Interviewer: The target is a peptide maturation system acyl carrier-related protein from Clostridium.

Target sequence: MKDKKIIREKLLDILSNKYKRNIDKKENIWDLNLLGKAIRMEPSDLLCFFFDIEKQFNITISEEDIVKGKIKTVNTITEVIYKQCI

Starting binder: MRFSEEDQRELAEKLIKLLGSPNASIEEWMEIIFLMFLKLMKEGLSPEEKRDAALDFIREMRAKAKAEREQ

Modelled complex:
Amino acid sequence: MKDKKIIREKLLDILSNKYKRNIDKKENIWDLNLLGKAIRMEPSDLLCFFFDIEKQFNITISEEDIVKGKIKTVNTITEVIYKQCI
Amino acid sequence: MRFSEEDQRELAEKLIKLLGSPNASIEEWMEIIFLMFLKLMKEGLSPEEKRDAALDFIREMRAKAKAEREQ
């Protein structure tokens, strides 16, 4: 999967279908912290979301990306997935 | 449970504190979530097993935090 748009759409599907978070396609929503007041994922749901990502995209999120905070928003998660789908 | 005894102790102290705090920041929550994710990645579990282990642990810590407030 080499298209960031497709990756982002899959992420939104997971959030909507599994976690009941319908993220409107408004300006800058993709750069907001998933635990923040705009999206308000619960902490346990966010952790499970990371495992869903690894399963659905068949990737392993690196320790470096986690430590550098690259999995806090839809856009940064998209970048993490994109670079591992080479 | 898939967390080691050392990991359980470290995670429990942090998680109970955050669950008992009405003022816990997003950054504090992110830190514990990332730490749990890192600890579970190293156990060789399936994604479903990691999910179940994480949810069970959080449930136990919520019960502990509630018990500590009521004492």

The structures and binding effects here are computed predictions, so experiments might show something different.

What does F37→W + L38→V do in the binder?

Designer: It is predicted to impair binding. Binder F37 sits among target L47, F50, F51, I61, I66 and I71, while binder L38 touches target E63 and I66. The variant has no reliable placement, perhaps because tryptophan is too bulky or valine too short.

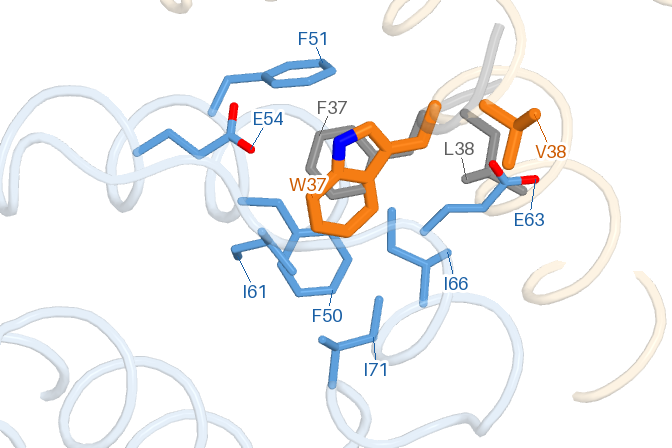
F37→W + L38→V near target F50, F51 and I66, with old side chains gray, new ones orange and target residues blue. Throughout, dashed lines are the polar contacts of just the one model drawn; some don't hold up in repeat predictions, and the text doesn't count them.

Interviewer: What about F34→Y + F37→L?

Designer: Predicted binding is about unchanged, so the baseline stays. Binder Y34 hydrogen-bonds to the backbone of target I71, but the smaller residue at 37 loses target E54, I61 and I71. Gain and loss may cancel.

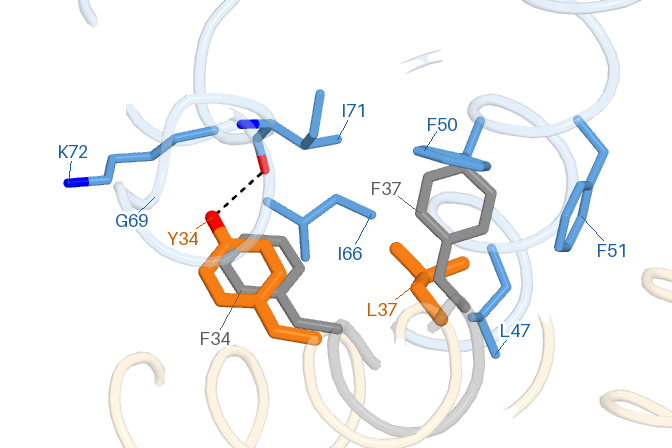
F34→Y + F37→L beside target L47, F50, I66 and I71.

Interviewer: And P47→I?

Designer: That is predicted to improve binding and becomes the baseline. In the binder's third helix, proline touches only target K55, whereas isoleucine also reaches F51 and E54, plausibly covering more nonpolar surface. Binder R51 gains a salt bridge to target D52, while binder K50 loses one to target E54.

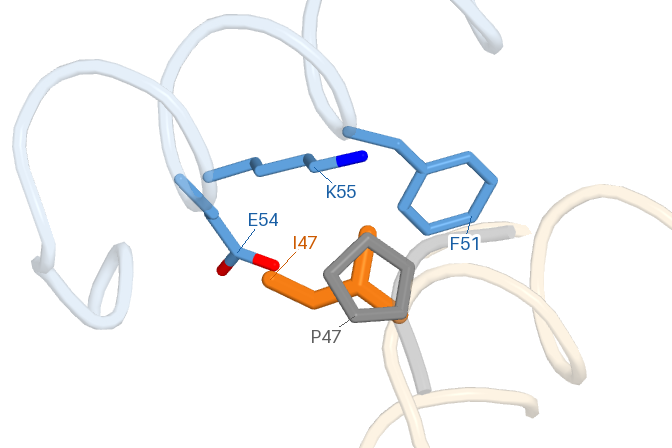
P47→I beside target F51, E54 and K55.

Interviewer: How does I26→V + F34→Y fare?

Designer: Binding is predicted to hold steady, and neither substitution is kept. Valine retains target L35 and adds N33. Tyrosine trades target K72 for G69, this time without the backbone hydrogen bond.

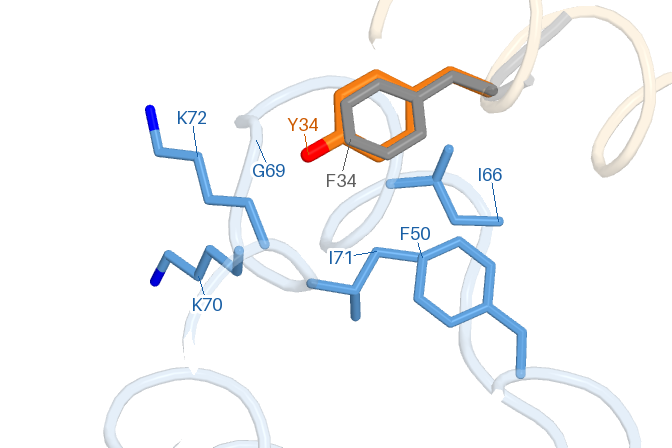
F34→Y near target F50, I66, G69 and I71.

Interviewer: What happens with M30→L + F34→L + L40→Q + E48→V?

Designer: The set is predicted to diminish binding greatly, leaving no dependable bound structure. In the baseline, binder M30, F34 and L40 cover nonpolar target residues including L35, F50 and F51, and binder E48 pairs with target K55. Reshaping that cover while removing a salt bridge may be too much.

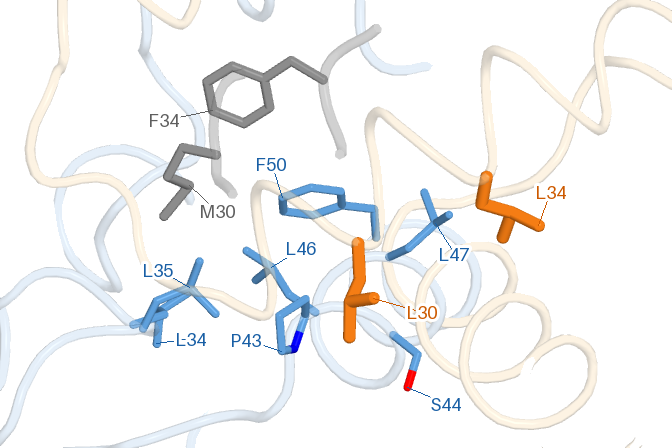
M30→L + F34→L laid onto the baseline's pose, near target L35, L46 and F50.

Interviewer: And W29→I + R51→T?

Designer: This pair is predicted to impair binding severely, and its position is uncertain. It removes the binder ring resting on target P43 and the arginine that touches target F51 and pairs with D52. Either loss could matter.

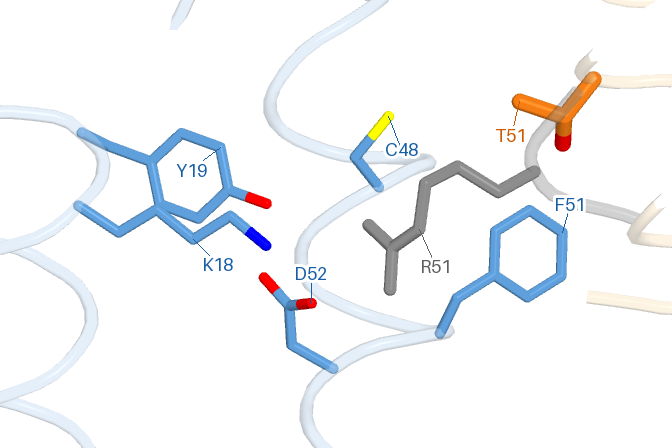
R51→T overlaid on the baseline's pose, near target K18, F51 and D52.

Interviewer: What comes of M41→Q + K50→D?

Designer: Predicted binding is sharply diminished, with no clear docking arrangement. Binder M41 ordinarily meets target S62 and E63, and binder K50 lies against target F51. Aspartate lacks lysine's long carbon chain and might repel target E54, though its effect isn't isolated.

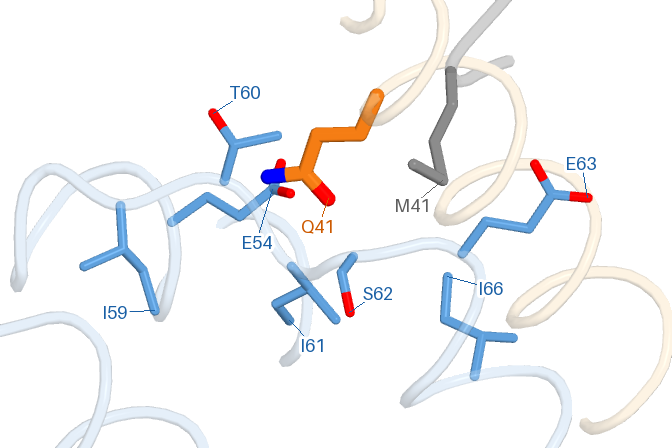
M41→Q superimposed on the baseline's pose, near target S62, E63 and I66.

Interviewer: How about I26→F + F34→Y + L40→F + E48→M?

Designer: Together they are predicted to impair binding heavily, and no trustworthy complex emerges. The new phenylalanines might crowd target L35 and F51, while methionine cannot keep the salt bridge to target K55.

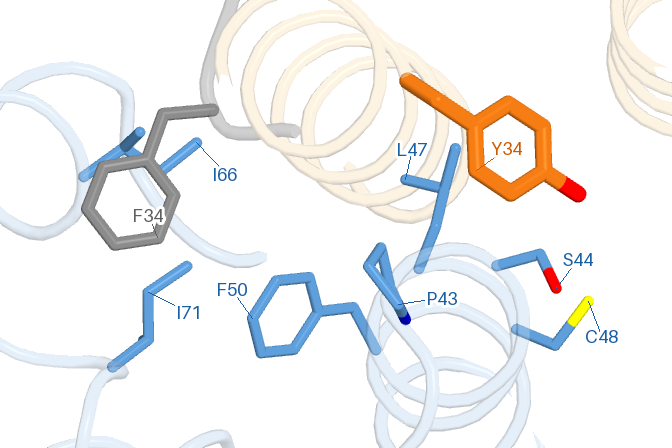
F34→Y laid onto the baseline's pose, with target F50, I66 and I71.

Interviewer: And E27→Q + K50→M + R51→K + A54→E?

Designer: This variant is predicted to diminish binding greatly, and its placement is unresolved. Binder A54 faces target L47, so glutamate would put charge against a nonpolar surface. Both binder K50 and R51 touch target F51, so their replacements may also contribute. Binder E27 has no stable contact in this baseline.

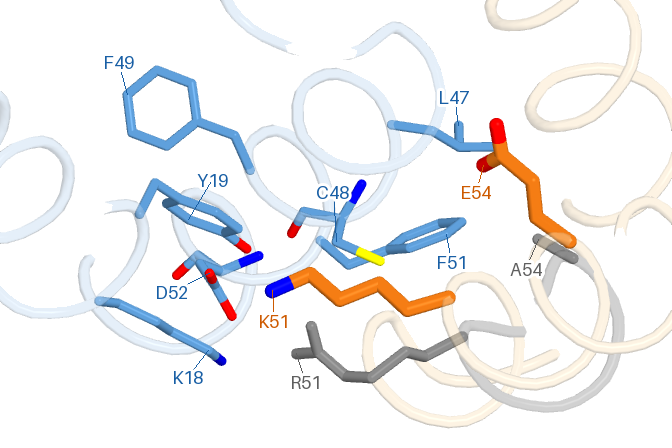
R51→K + A54→E overlaid on the baseline's pose, near target L47, F51 and D52.

Interviewer: What does G20→L + I33→V do?

Designer: It is predicted to boost binding, and both substitutions carry forward. The contacts explain little: valine touches the same target P43, L46, L47 and F50, and binder M30 adds target N33. Binder position 20 makes no lasting contact, although leucine might stabilize the first helix better than glycine.

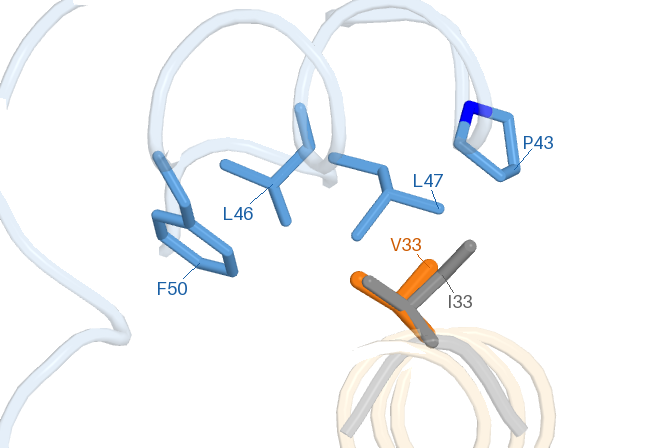
I33→V among target P43, L46, L47 and F50.

Interviewer: What about W29→F + M41→K + A54→M + L55→G?

Designer: The combination is predicted to impair binding severely. Phenylalanine keeps target P43, lysine pairs with target E54, and methionine spreads across target P43, S44 and L47. But glycine gives up target C48 and may loosen the helix, while binder V33 and M36 both lose target L47. The new contacts apparently cannot offset the disturbed packing.

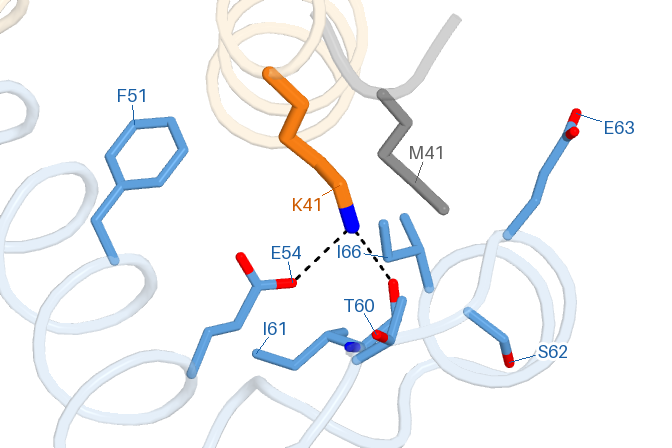
M41→K near target F51, E54, I61 and E63.

Interviewer: And F37→V alone?

Designer: That is predicted to diminish binding greatly. Valine reaches only target F50, abandoning the rest of the phenylalanine's pocket. Since leucine is tolerated here alongside binder Y34, valine is probably too short, and its branching near the backbone may suit the helix less well.

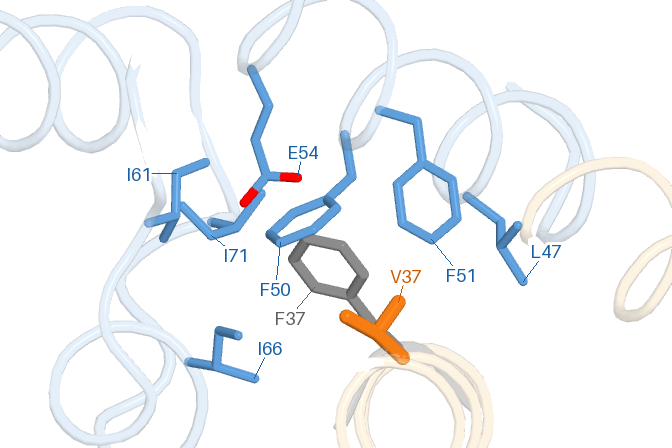
F37→V among target L47, F50, F51, I61, I66 and I71.

Interviewer: How does I26→V + F34→Y + F37→L + M41→Q fare?

Designer: It is predicted to improve binding and becomes the baseline. Binder Y34 hydrogen-bonds to the target I71 backbone, and binder L37 retains target L47, F50, F51 and I66. Binder V26 adds target N33, binder L38 adds target V67, and binder Q41 keeps only target E63. All four substitutions appear in earlier variants with no predicted gain, so the benefit may depend on their combination or on the newer baseline.

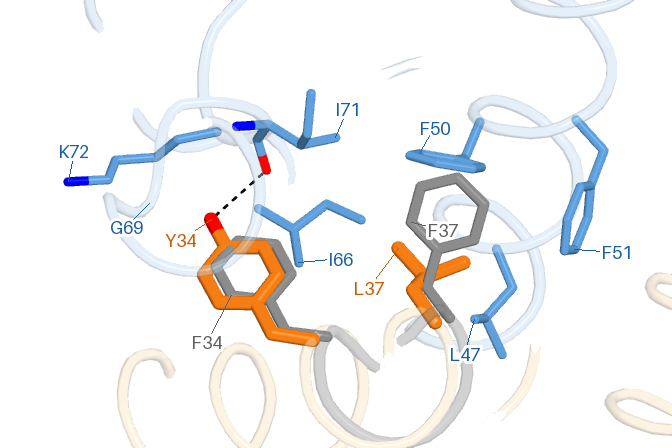
F34→Y + F37→L beside target L47, F50, F51, I66 and I71.

Interviewer: What about L35→E in the binder?

Designer: Binding is predicted to be impaired. Neither side chain consistently touches the target, and small shifts in contacts elsewhere offer no clear explanation. The leucine may support the binder's own fold.

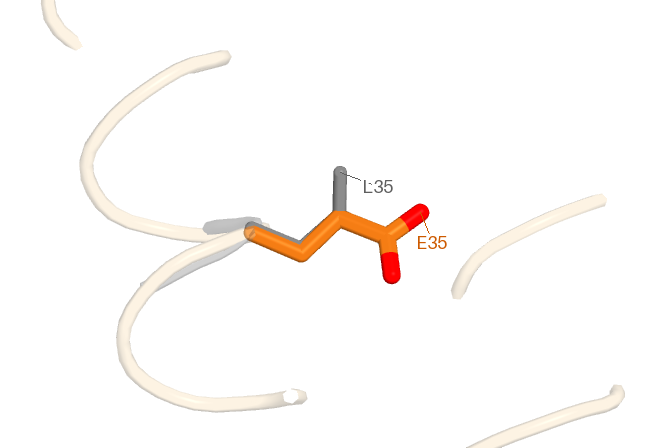
Binder L35→E, with no target residue close enough to draw.

Interviewer: And V33→L + Y34→F + Q41→K + I47→P?

Designer: These are predicted to diminish binding sharply. Phenylalanine lacks the hydroxyl that bonds to target I71, and proline only grazes target F51, losing E54 and K55. Those losses seem the likeliest causes, since leucine keeps valine's partners and lysine gains contacts, including a hydrogen bond to the target I61 backbone.

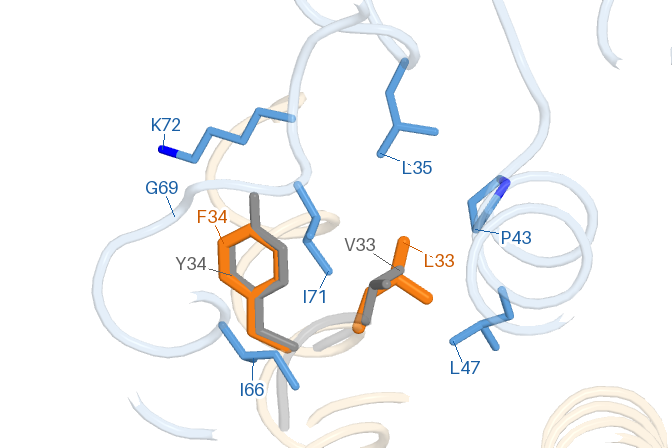
V33→L + Y34→F near target P43, L47, I66 and I71.

Interviewer: What does K64→E change?

Designer: Predicted binding stays level, so the baseline stands. This binder position has no persistent target contact with either charge.

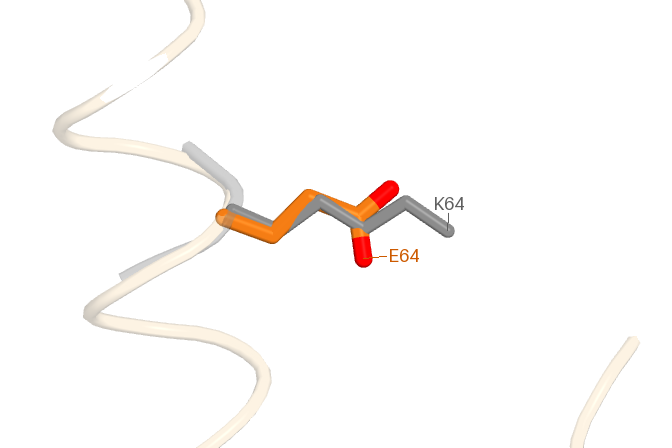
K64→E, with no target residue within drawing range.

Interviewer: And S21→N?

Designer: It is predicted to make little difference to binding and is not kept. Neither residue in this binder loop engages the target steadily, though binder Q41 gains a hydrogen bond to the target I61 backbone.

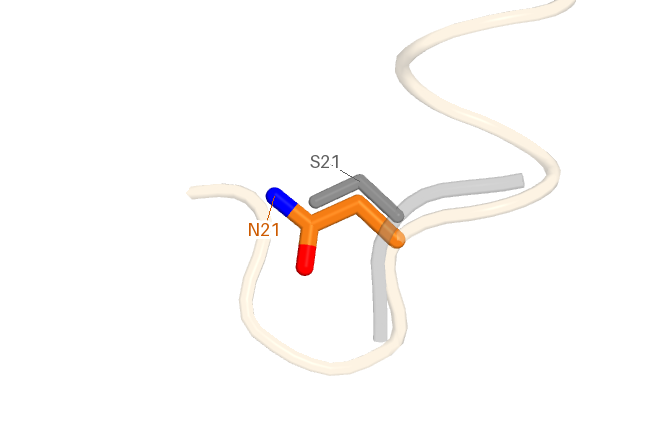
S21→N, with no target residue near enough to show.

Interviewer: Which design is best overall?

Designer: The one carrying G20→L + I26→V + I33→V + F34→Y + F37→L + M41→Q + P47→I. It is predicted to bind far better than the start, with a confidently modelled interface.

Final binder: MRFSEEDQRELAEKLIKLLLSPNASVEEWMEIVYLMLLKLQKEGLSIEEKRDAALDFIREMRAKAKAEREQ

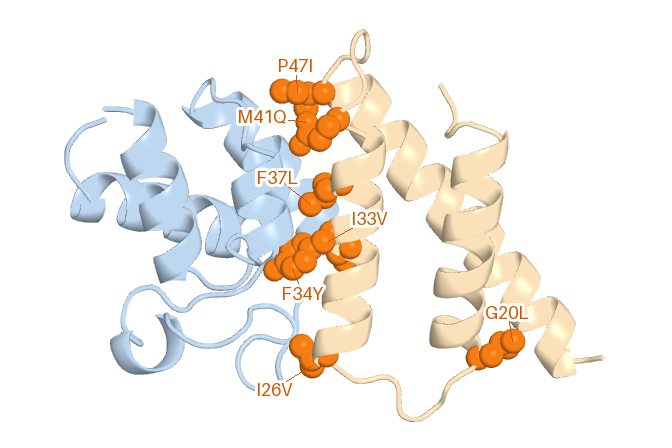
The final complex, with the target pale blue, the binder pale orange and side chains that differ from the start as orange spheres.

Interviewer: What does this target want from a binder?

Designer: The predictions favor a largely nonpolar face on two helices. On the binder's second helix, V26, W29, M30 and V33 cover the patch around target L35, P43 and L46, while binder M36, L37, L38 and L40 continue across target L47, F50, F51 and I66. Binder position 37 suits a hydrophobic side chain with the reach of leucine or phenylalanine. With leucine there, tyrosine at 34 can hydrogen-bond to the target backbone.

On the third helix, they favor isoleucine over proline at 47, joining the long side chains of binder K50 and R51 against target F51. Binder L55 and I58 cover target C48 and S44.

They argue against valine at binder 37 and glutamate at binder 35. Less certainly, because these come bundled with other substitutions, they disfavor acidic residues at 50 or 54, tryptophan at 37 and glycine at 55.